# Changing a nanobody against TRAP, residue by residue

Our target is the signal transduction protein TRAP from Aliicoccus persicus: MYAVNGSLTAVDGKVEELKGYLLDASEHMNDVENCYCYLVGENEDDPNSVYIVEIWEDKTAHEASLQLDVFRDLIEKAKPIIAGMDNFPTVNVIGGKLIGR

Our starting binder is this nanobody: QVQLQESGGGLVQAGGSLRLSCAASGSIASDAMYTWYRQAPGKQREWVATMSDLVPIIYASSVEGRFTLSRDNAKNTVYLQMNSLKPEDTAVYYCNLKDNRREYWGQGTQVTVSS

Predicted complex (target, then binder):
Amino acid sequence: MYAVNGSLTAVDGKVEELKGYLLDASEHMNDVENCYCYLVGENEDDPNSVYIVEIWEDKTAHEASLQLDVFRDLIEKAKPIIAGMDNFPTVNVIGGKLIGR
Amino acid sequence: QVQLQESGGGLVQAGGSLRLSCAASGSIASDAMYTWYRQAPGKQREWVATMSDLVPIIYASSVEGRFTLSRDNAKNTVYLQMNSLKPEDTAVYYCNLKDNRREYWGQGTQVTVSS
């Protein structure tokens, strides 16, 4: 498994709109077979950013995901209100627990 | 320690093309996030394009369709291909790299588009 995480920072006053776009994208991930986890979250110490945690089958699945229509549509809607981005190092998962239910 | 060096700037006529390079010294992780910014005299720094692992490549609407961001991992270099250049593209262009919460900036390269 291949884990990716990071954040998108909204233009001032737009974080709720950005959350909405990312939550909509996350719902479409239920139909993406190679996506094992796609979480949208917040951090109280960074209230104008939206955080994303992703787990993919492998690195190739993640690279292919960047061509998905759901992400292209997300970016078309969100790009006027994105003020910045950040990422954490990617992780090749070597073990652990992933709850299905 | 990573150091970034921009190159490829210069003077070009409107409608022309330039390719900017951002070469990094040292080891560059494949998941590094690269951003090009530009700053015209007397204006705030403007976001131009970002390559990341979070979302597909994003271009500012002012450059979309004209600029293309790409990477050559063998050369540790990111490119910004700029086509159909306009006088309003005149600025100093800066390369920014983020890796594991560390941020690096180049010194910038001047792009001047004459009418």

We number each chain sequentially, without an antibody numbering scheme. No experiments stand behind what follows: both structures and binding effects are computational predictions.

Let's look at the site. The target presents a strand running from A83 to N87, flanked by loop residues I82 and F88 to T90, and beside it helices carrying H62, L66, I75 and K79. The binder's CDR2 lies against the helices and the strand, while CDR1 and CDR3 meet the stretch from M85 to T90. We compare each variant with the parent, the best design up to that point.

## V to Q at position 55, I to T at position 58

We begin in CDR2, where the binder's V55 and I58 both pack against target I75 and M85. Against the parent, making both polar is predicted to leave a poorer binder. The variant finds no reliable pose. Polar groups probably suit this greasy patch badly, though we cannot separate the two changes.

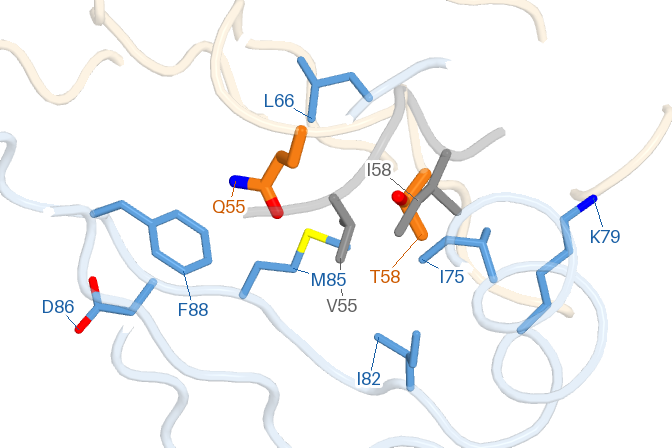
V to Q at position 55 and I to T at position 58 near target I75 and M85, with old side chains gray, new ones orange and target residues blue. These views use one predicted model apiece and draw its polar contacts as dashes; the text counts only contacts that most of the models share.

## P to V at position 56, Y to F at position 59

The binder's P56 rests on target L66 and F71, while its Y59 makes no lasting contact. With valine and phenylalanine there, the predicted affinity falls. The binder's placement is uncertain, so contacts give us no explanation, and either change could be responsible.

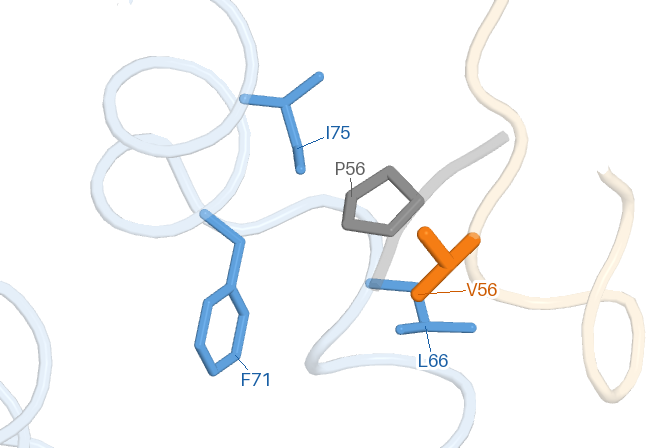
P to V at position 56, with the designs superimposed, near target L66, F71 and I75.

## I to L at position 58

Now we take the binder's I58 alone, on target I75 and M85, and simply move its branch point. All told, the leucine variant is predicted to bind more weakly. No dependable pose emerges. Both side chains are equally oily, so shape may matter with the loop as it stands.

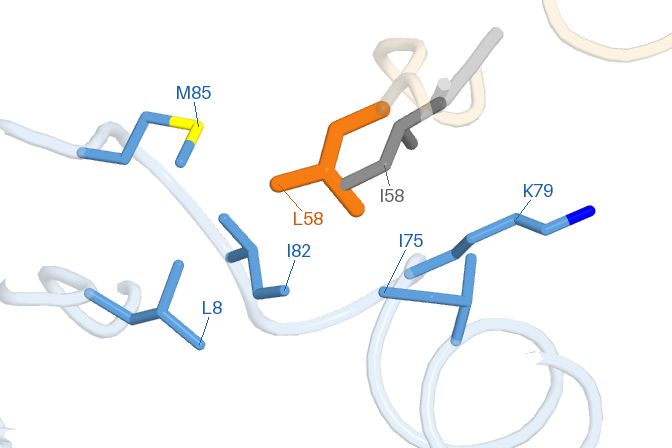
I to L at position 58, near target I75, I82 and M85.

## L to Y at position 54, I to M at position 58

The binder's L54, which lies against target G6 and N87, becomes aromatic, and its I58, on target I75 and M85, becomes more flexible. Following these changes, the complex shows about the same predicted binding. The geometry is unresolved, so we cannot tell whether both are neutral or they cancel. We keep the parent.

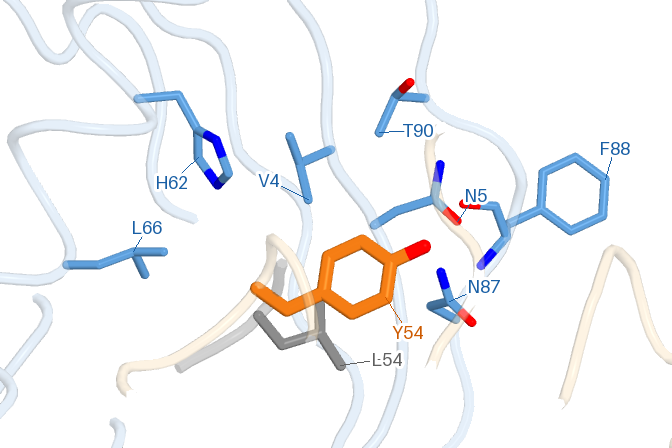
L to Y at position 54, with the designs superimposed, near target H62, L66 and N87.

## N to T at position 100

Over in CDR3, the binder's N100 leans on target P89. With threonine, the modelled complex seems about as tightly bound. One small polar residue may stand in for another here, but we have no trustworthy pose to check. Asparagine stays.

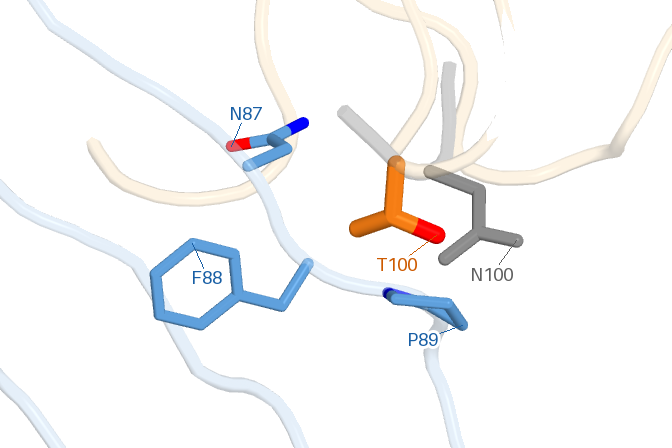
N to T at position 100, beside target N87, F88 and P89.

## D to G at position 31, L to A at position 54, P to L at position 56

In CDR1, the binder's D31 hydrogen-bonds to target N87 and T90. Its L54 lies on target G6 and N87, and its P56 on target L66 and F71. When all three changes are applied, predicted binding strengthens, and we have a new parent.

The binder shifts. Its G31 only grazes target N87, A54 brushes target E63 and L66, and L56 packs on target F71. Binder D53 gains a salt bridge to target K59, while binder K98 and N100 hydrogen-bond to the target backbone at N87 and T90, respectively. Some packing goes: binder V55 leaves target M85, I58 leaves target I75, and R101 leaves target F88. Smaller side chains and a freer loop may let the binder reseat itself, but the credit belongs to the set.

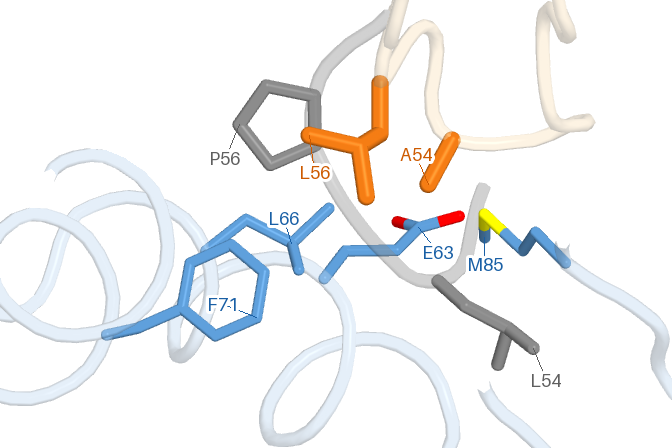
L to A at position 54 and P to L at position 56, with the designs superimposed, near target E63, L66 and F71.

## G to Q at position 31, K to N at position 98

The binder's G31 skims target N87. Its K98 forms a salt bridge with target D86 and a hydrogen bond to the N87 backbone. Against the parent, this pair of changes is predicted to leave a much poorer binder, and no clear pose survives. Asparagine lacks lysine's charge and reach, a plausible cause, though glutamine might also crowd the strand.

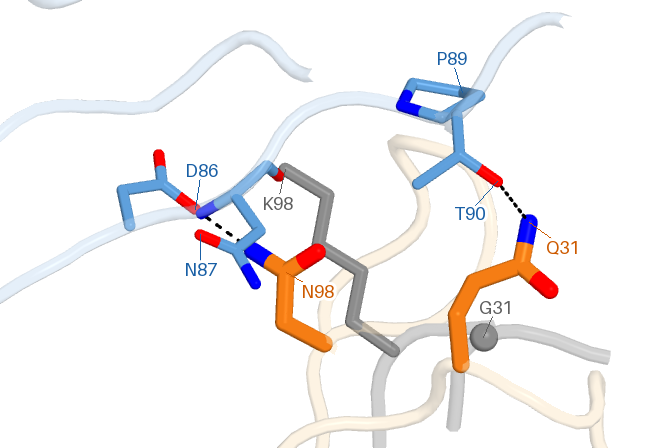
K to N at position 98 and G to Q at position 31, near target D86, N87 and T90.

## D to Q at position 53, K to R at position 98

Here we alter two salt bridges, binder D53 to target K59 and binder K98 to target D86. With glutamine and arginine, the computed affinity falls sharply. The binder cannot be placed reliably. Arginine keeps the charge, so its broad tip may fit poorly, or the fault may lie at position 53.

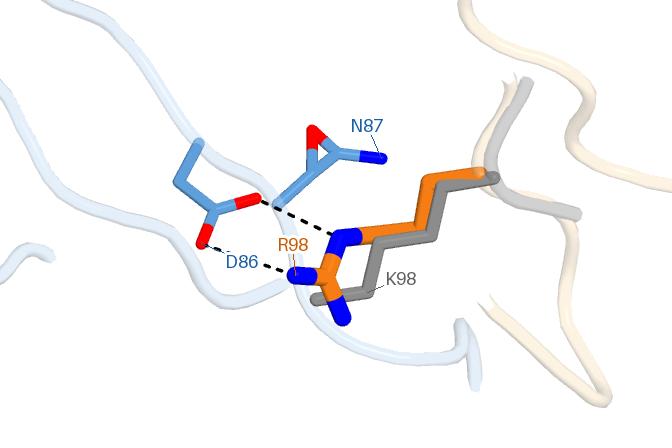
K to R at position 98, beside target D86 and N87.

## G to V at position 31, D to N at position 53, L to Y at position 56

The binder's G31 sits lightly by target N87, D53 pairs with target K59, and L56 rests on target F71. All told, this variant is predicted to bind more weakly. Its pose is unsettled. We have added bulk and removed a charge, and either could contribute.

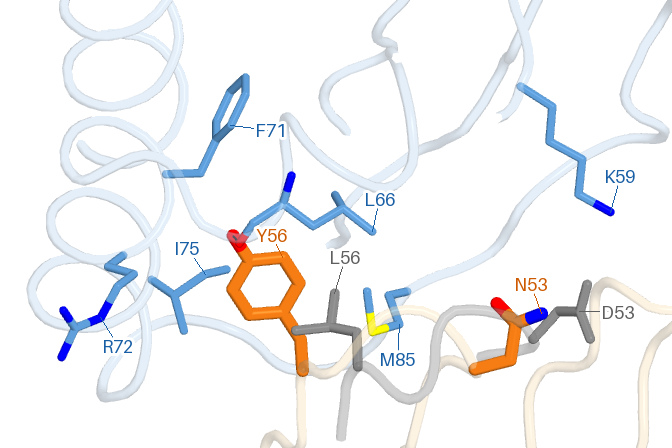
L to Y at position 56 and D to N at position 53, near target K59, L66 and F71.

## R to G at position 101

The binder's R101, in CDR3, has no persistent contact with the target. Following the change to glycine, the complex shows severely impaired predicted binding and no definite pose. Contacts do not explain this. Perhaps glycine loosens the loop that presents the binder's K98 and N100.

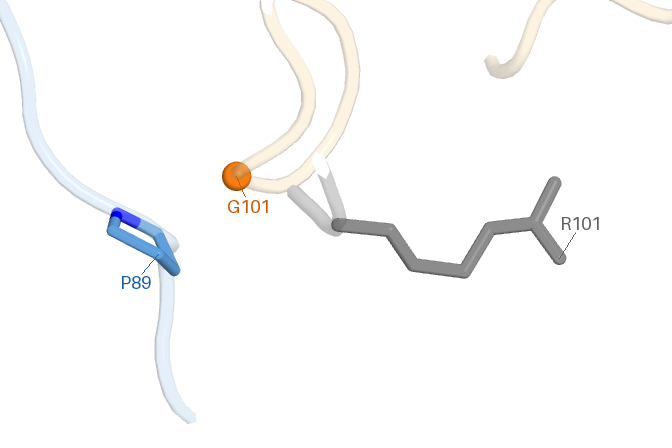
R to G at position 101, near target P89.

## D to Y at position 53

We return to the binder's D53 and its salt bridge with target K59. With tyrosine, the modelled complex seems more loosely bound. The ring does pack on target H62, N87 and T90, so new contacts alone are not enough. Its bulk may sit awkwardly among these polar residues.

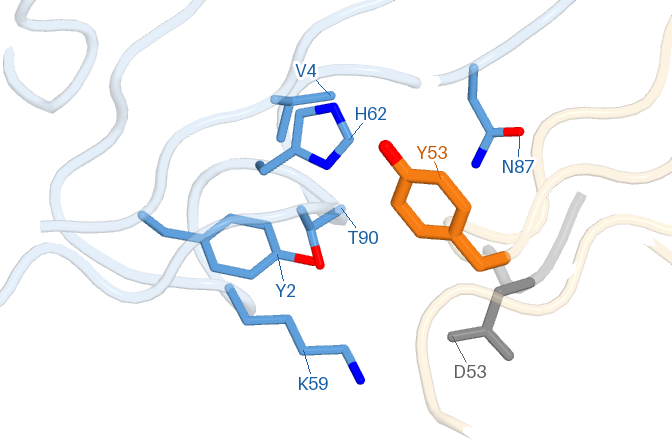
D to Y at position 53, among target K59, H62, N87 and T90.

## D to S at position 53, I to L at position 58

Binder D53 pairs with target K59, and binder I58 packs on target M85. When serine and leucine go in, the grip on the target should strengthen, according to the prediction. This becomes the parent.

The binder's S53 makes no regular contact, so that salt bridge appears dispensable, and L58 packs on target I75. Remember that the same leucine fared worse in the starting design. The shifted pose may now suit it, or serine may supply the gain.

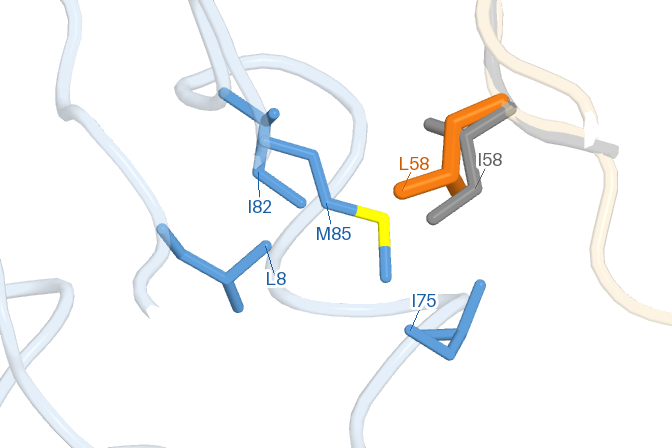
I to L at position 58, near target I75, I82 and M85.

## T to S at position 50, L to G at position 56

The binder's T50 just reaches target M85, and its L56 packs on target F71 and M85. Against the parent, trimming both is predicted to leave a poorer binder. Its G56 merely brushes target L66, although binder S50, M33, V55 and L58 all gain packing on target M85. That probably fails to replace a leucine in this hydrophobic patch, but neither change is tested alone.

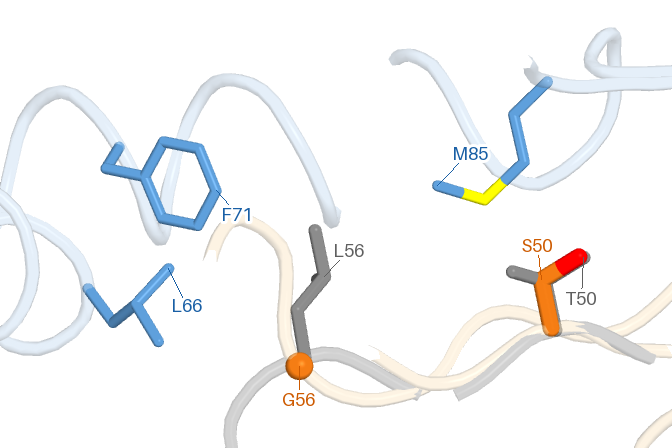
L to G at position 56 and T to S at position 50, near target L66, F71 and M85.

## V to G at position 55

By now the binder's V55 holds no steady contact with the target. With glycine, the predicted affinity rises, and we carry the change forward. The binder's G55 only skims target L66, but its L58 gains packing on target I82. A more pliable backbone may let the neighbouring leucines settle.

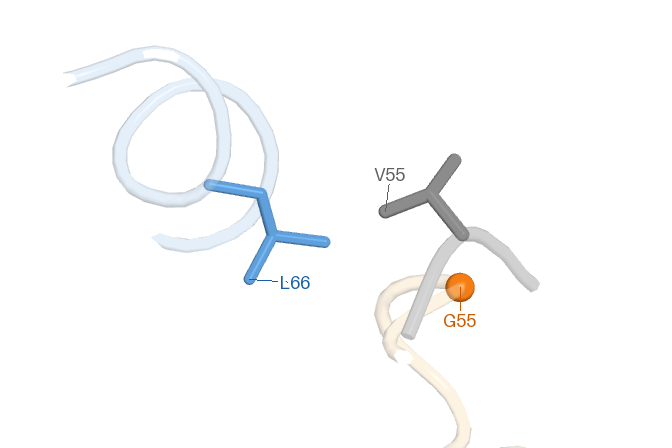
V to G at position 55, beside target L66.

## S to Y at position 52, S to Q at position 53, N to S at position 100

The binder's S52 grazes target M85 and N87, and its S53 has no stable partner. Its N100 packs on target P89 and hydrogen-bonds to T90, including the backbone. All told, this variant is predicted to bind far more weakly. We get no credible pose. Crowding in CDR2 and shorter reach in CDR3 are both possible causes.

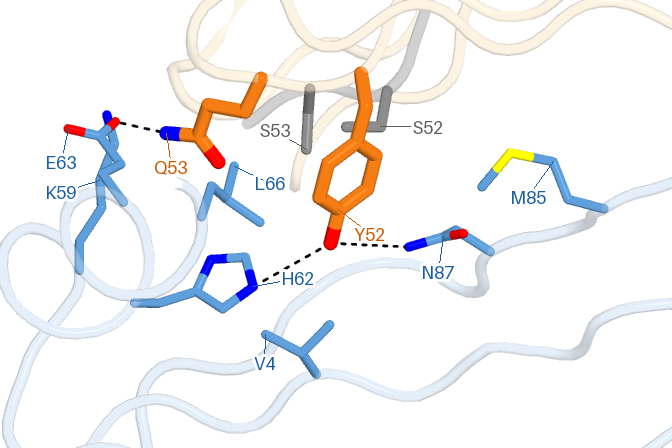
S to Y at position 52 and S to Q at position 53, near target H62, M85 and N87.

## S to R at position 52, A to S at position 54

Again we take the binder's S52, close to target M85 and N87, now with its A54, which packs on target E63. Following these changes, the complex shows greatly impaired predicted binding. The binder's R52 packs on target M85, and S54 only brushes target L66. Binder L56 loses target M85, and L58 trades target I82 for M85. The long arginine may displace the leucines, though serine could share the blame.

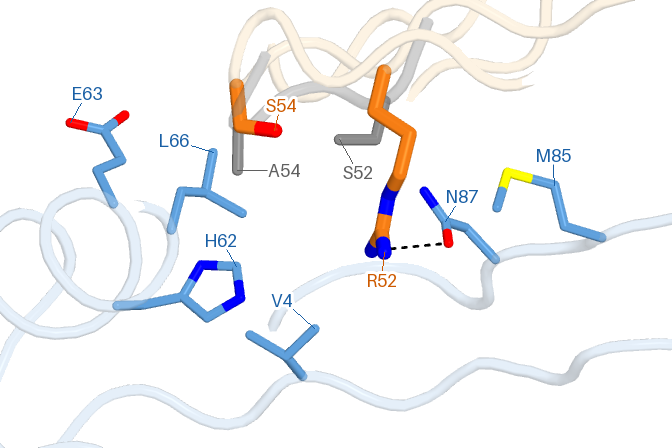
S to R at position 52 and A to S at position 54, near target E63, L66 and M85.

## S to G at position 53, A to P at position 54

The binder's S53 has no fixed contact, and its A54 lies against target E63. With glycine and proline, the modelled complex seems more loosely bound. Its G53 still has no partner, while P54 packs on target E63 and L66. The contacts don't account for the loss, which may reflect altered backbone preferences.

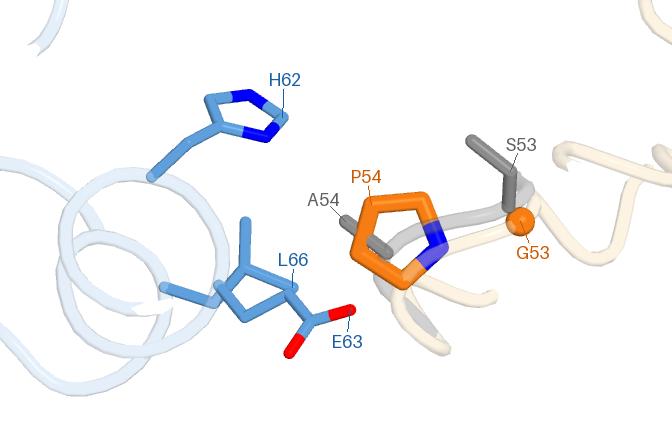
A to P at position 54 and S to G at position 53, near target H62, E63 and L66.

## What this target wants

The best design carries G31, S53, A54, G55, L56 and L58. It has a confidently modelled interface and is predicted to bind far better than our starting point: QVQLQESGGGLVQAGGSLRLSCAASGSIASGAMYTWYRQAPGKQREWVATMSSAGLILYASSVEGRFTLSRDNAKNTVYLQMNSLKPEDTAVYYCNLKDNRREYWGQGTQVTVSS

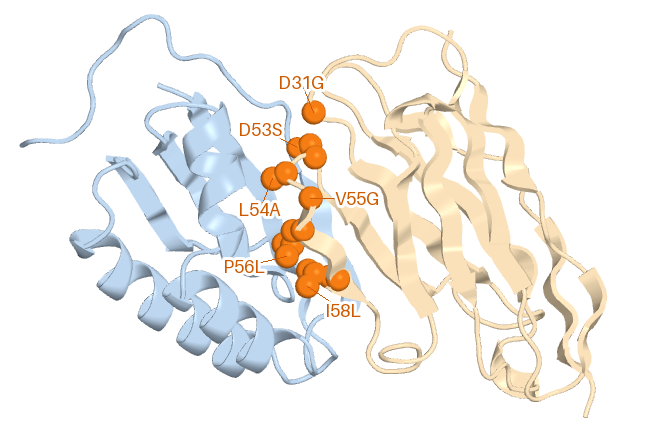
The whole final complex, with the target pale blue, the binder pale orange and side chains that differ from the start as orange spheres.

The predictions favor aliphatic side chains on the target's hydrophobic patch: binder L56 on target L66, I75 and M85, and binder L58 on target I75 and I82. Around them they favor small residues at binder positions 52 to 55, with A54 against target E63, and glycine at position 31.

Along the strand, they favor binder K98, pairing with target D86 and bonding to the N87 backbone, and binder N100, resting on target P89 and bonding to T90. Other binder contacts go untested: W47 covers target I82 to G84, M33 lies on target D86 and N87, and E64 pairs with target K79.

They argue against bulk at binder positions 52 and 53, stripping the side chain from 56, and replacing K98, although most of that evidence comes from combined changes. They also argue against glycine at position 101, a reminder that a binder residue can matter without steadily touching the target.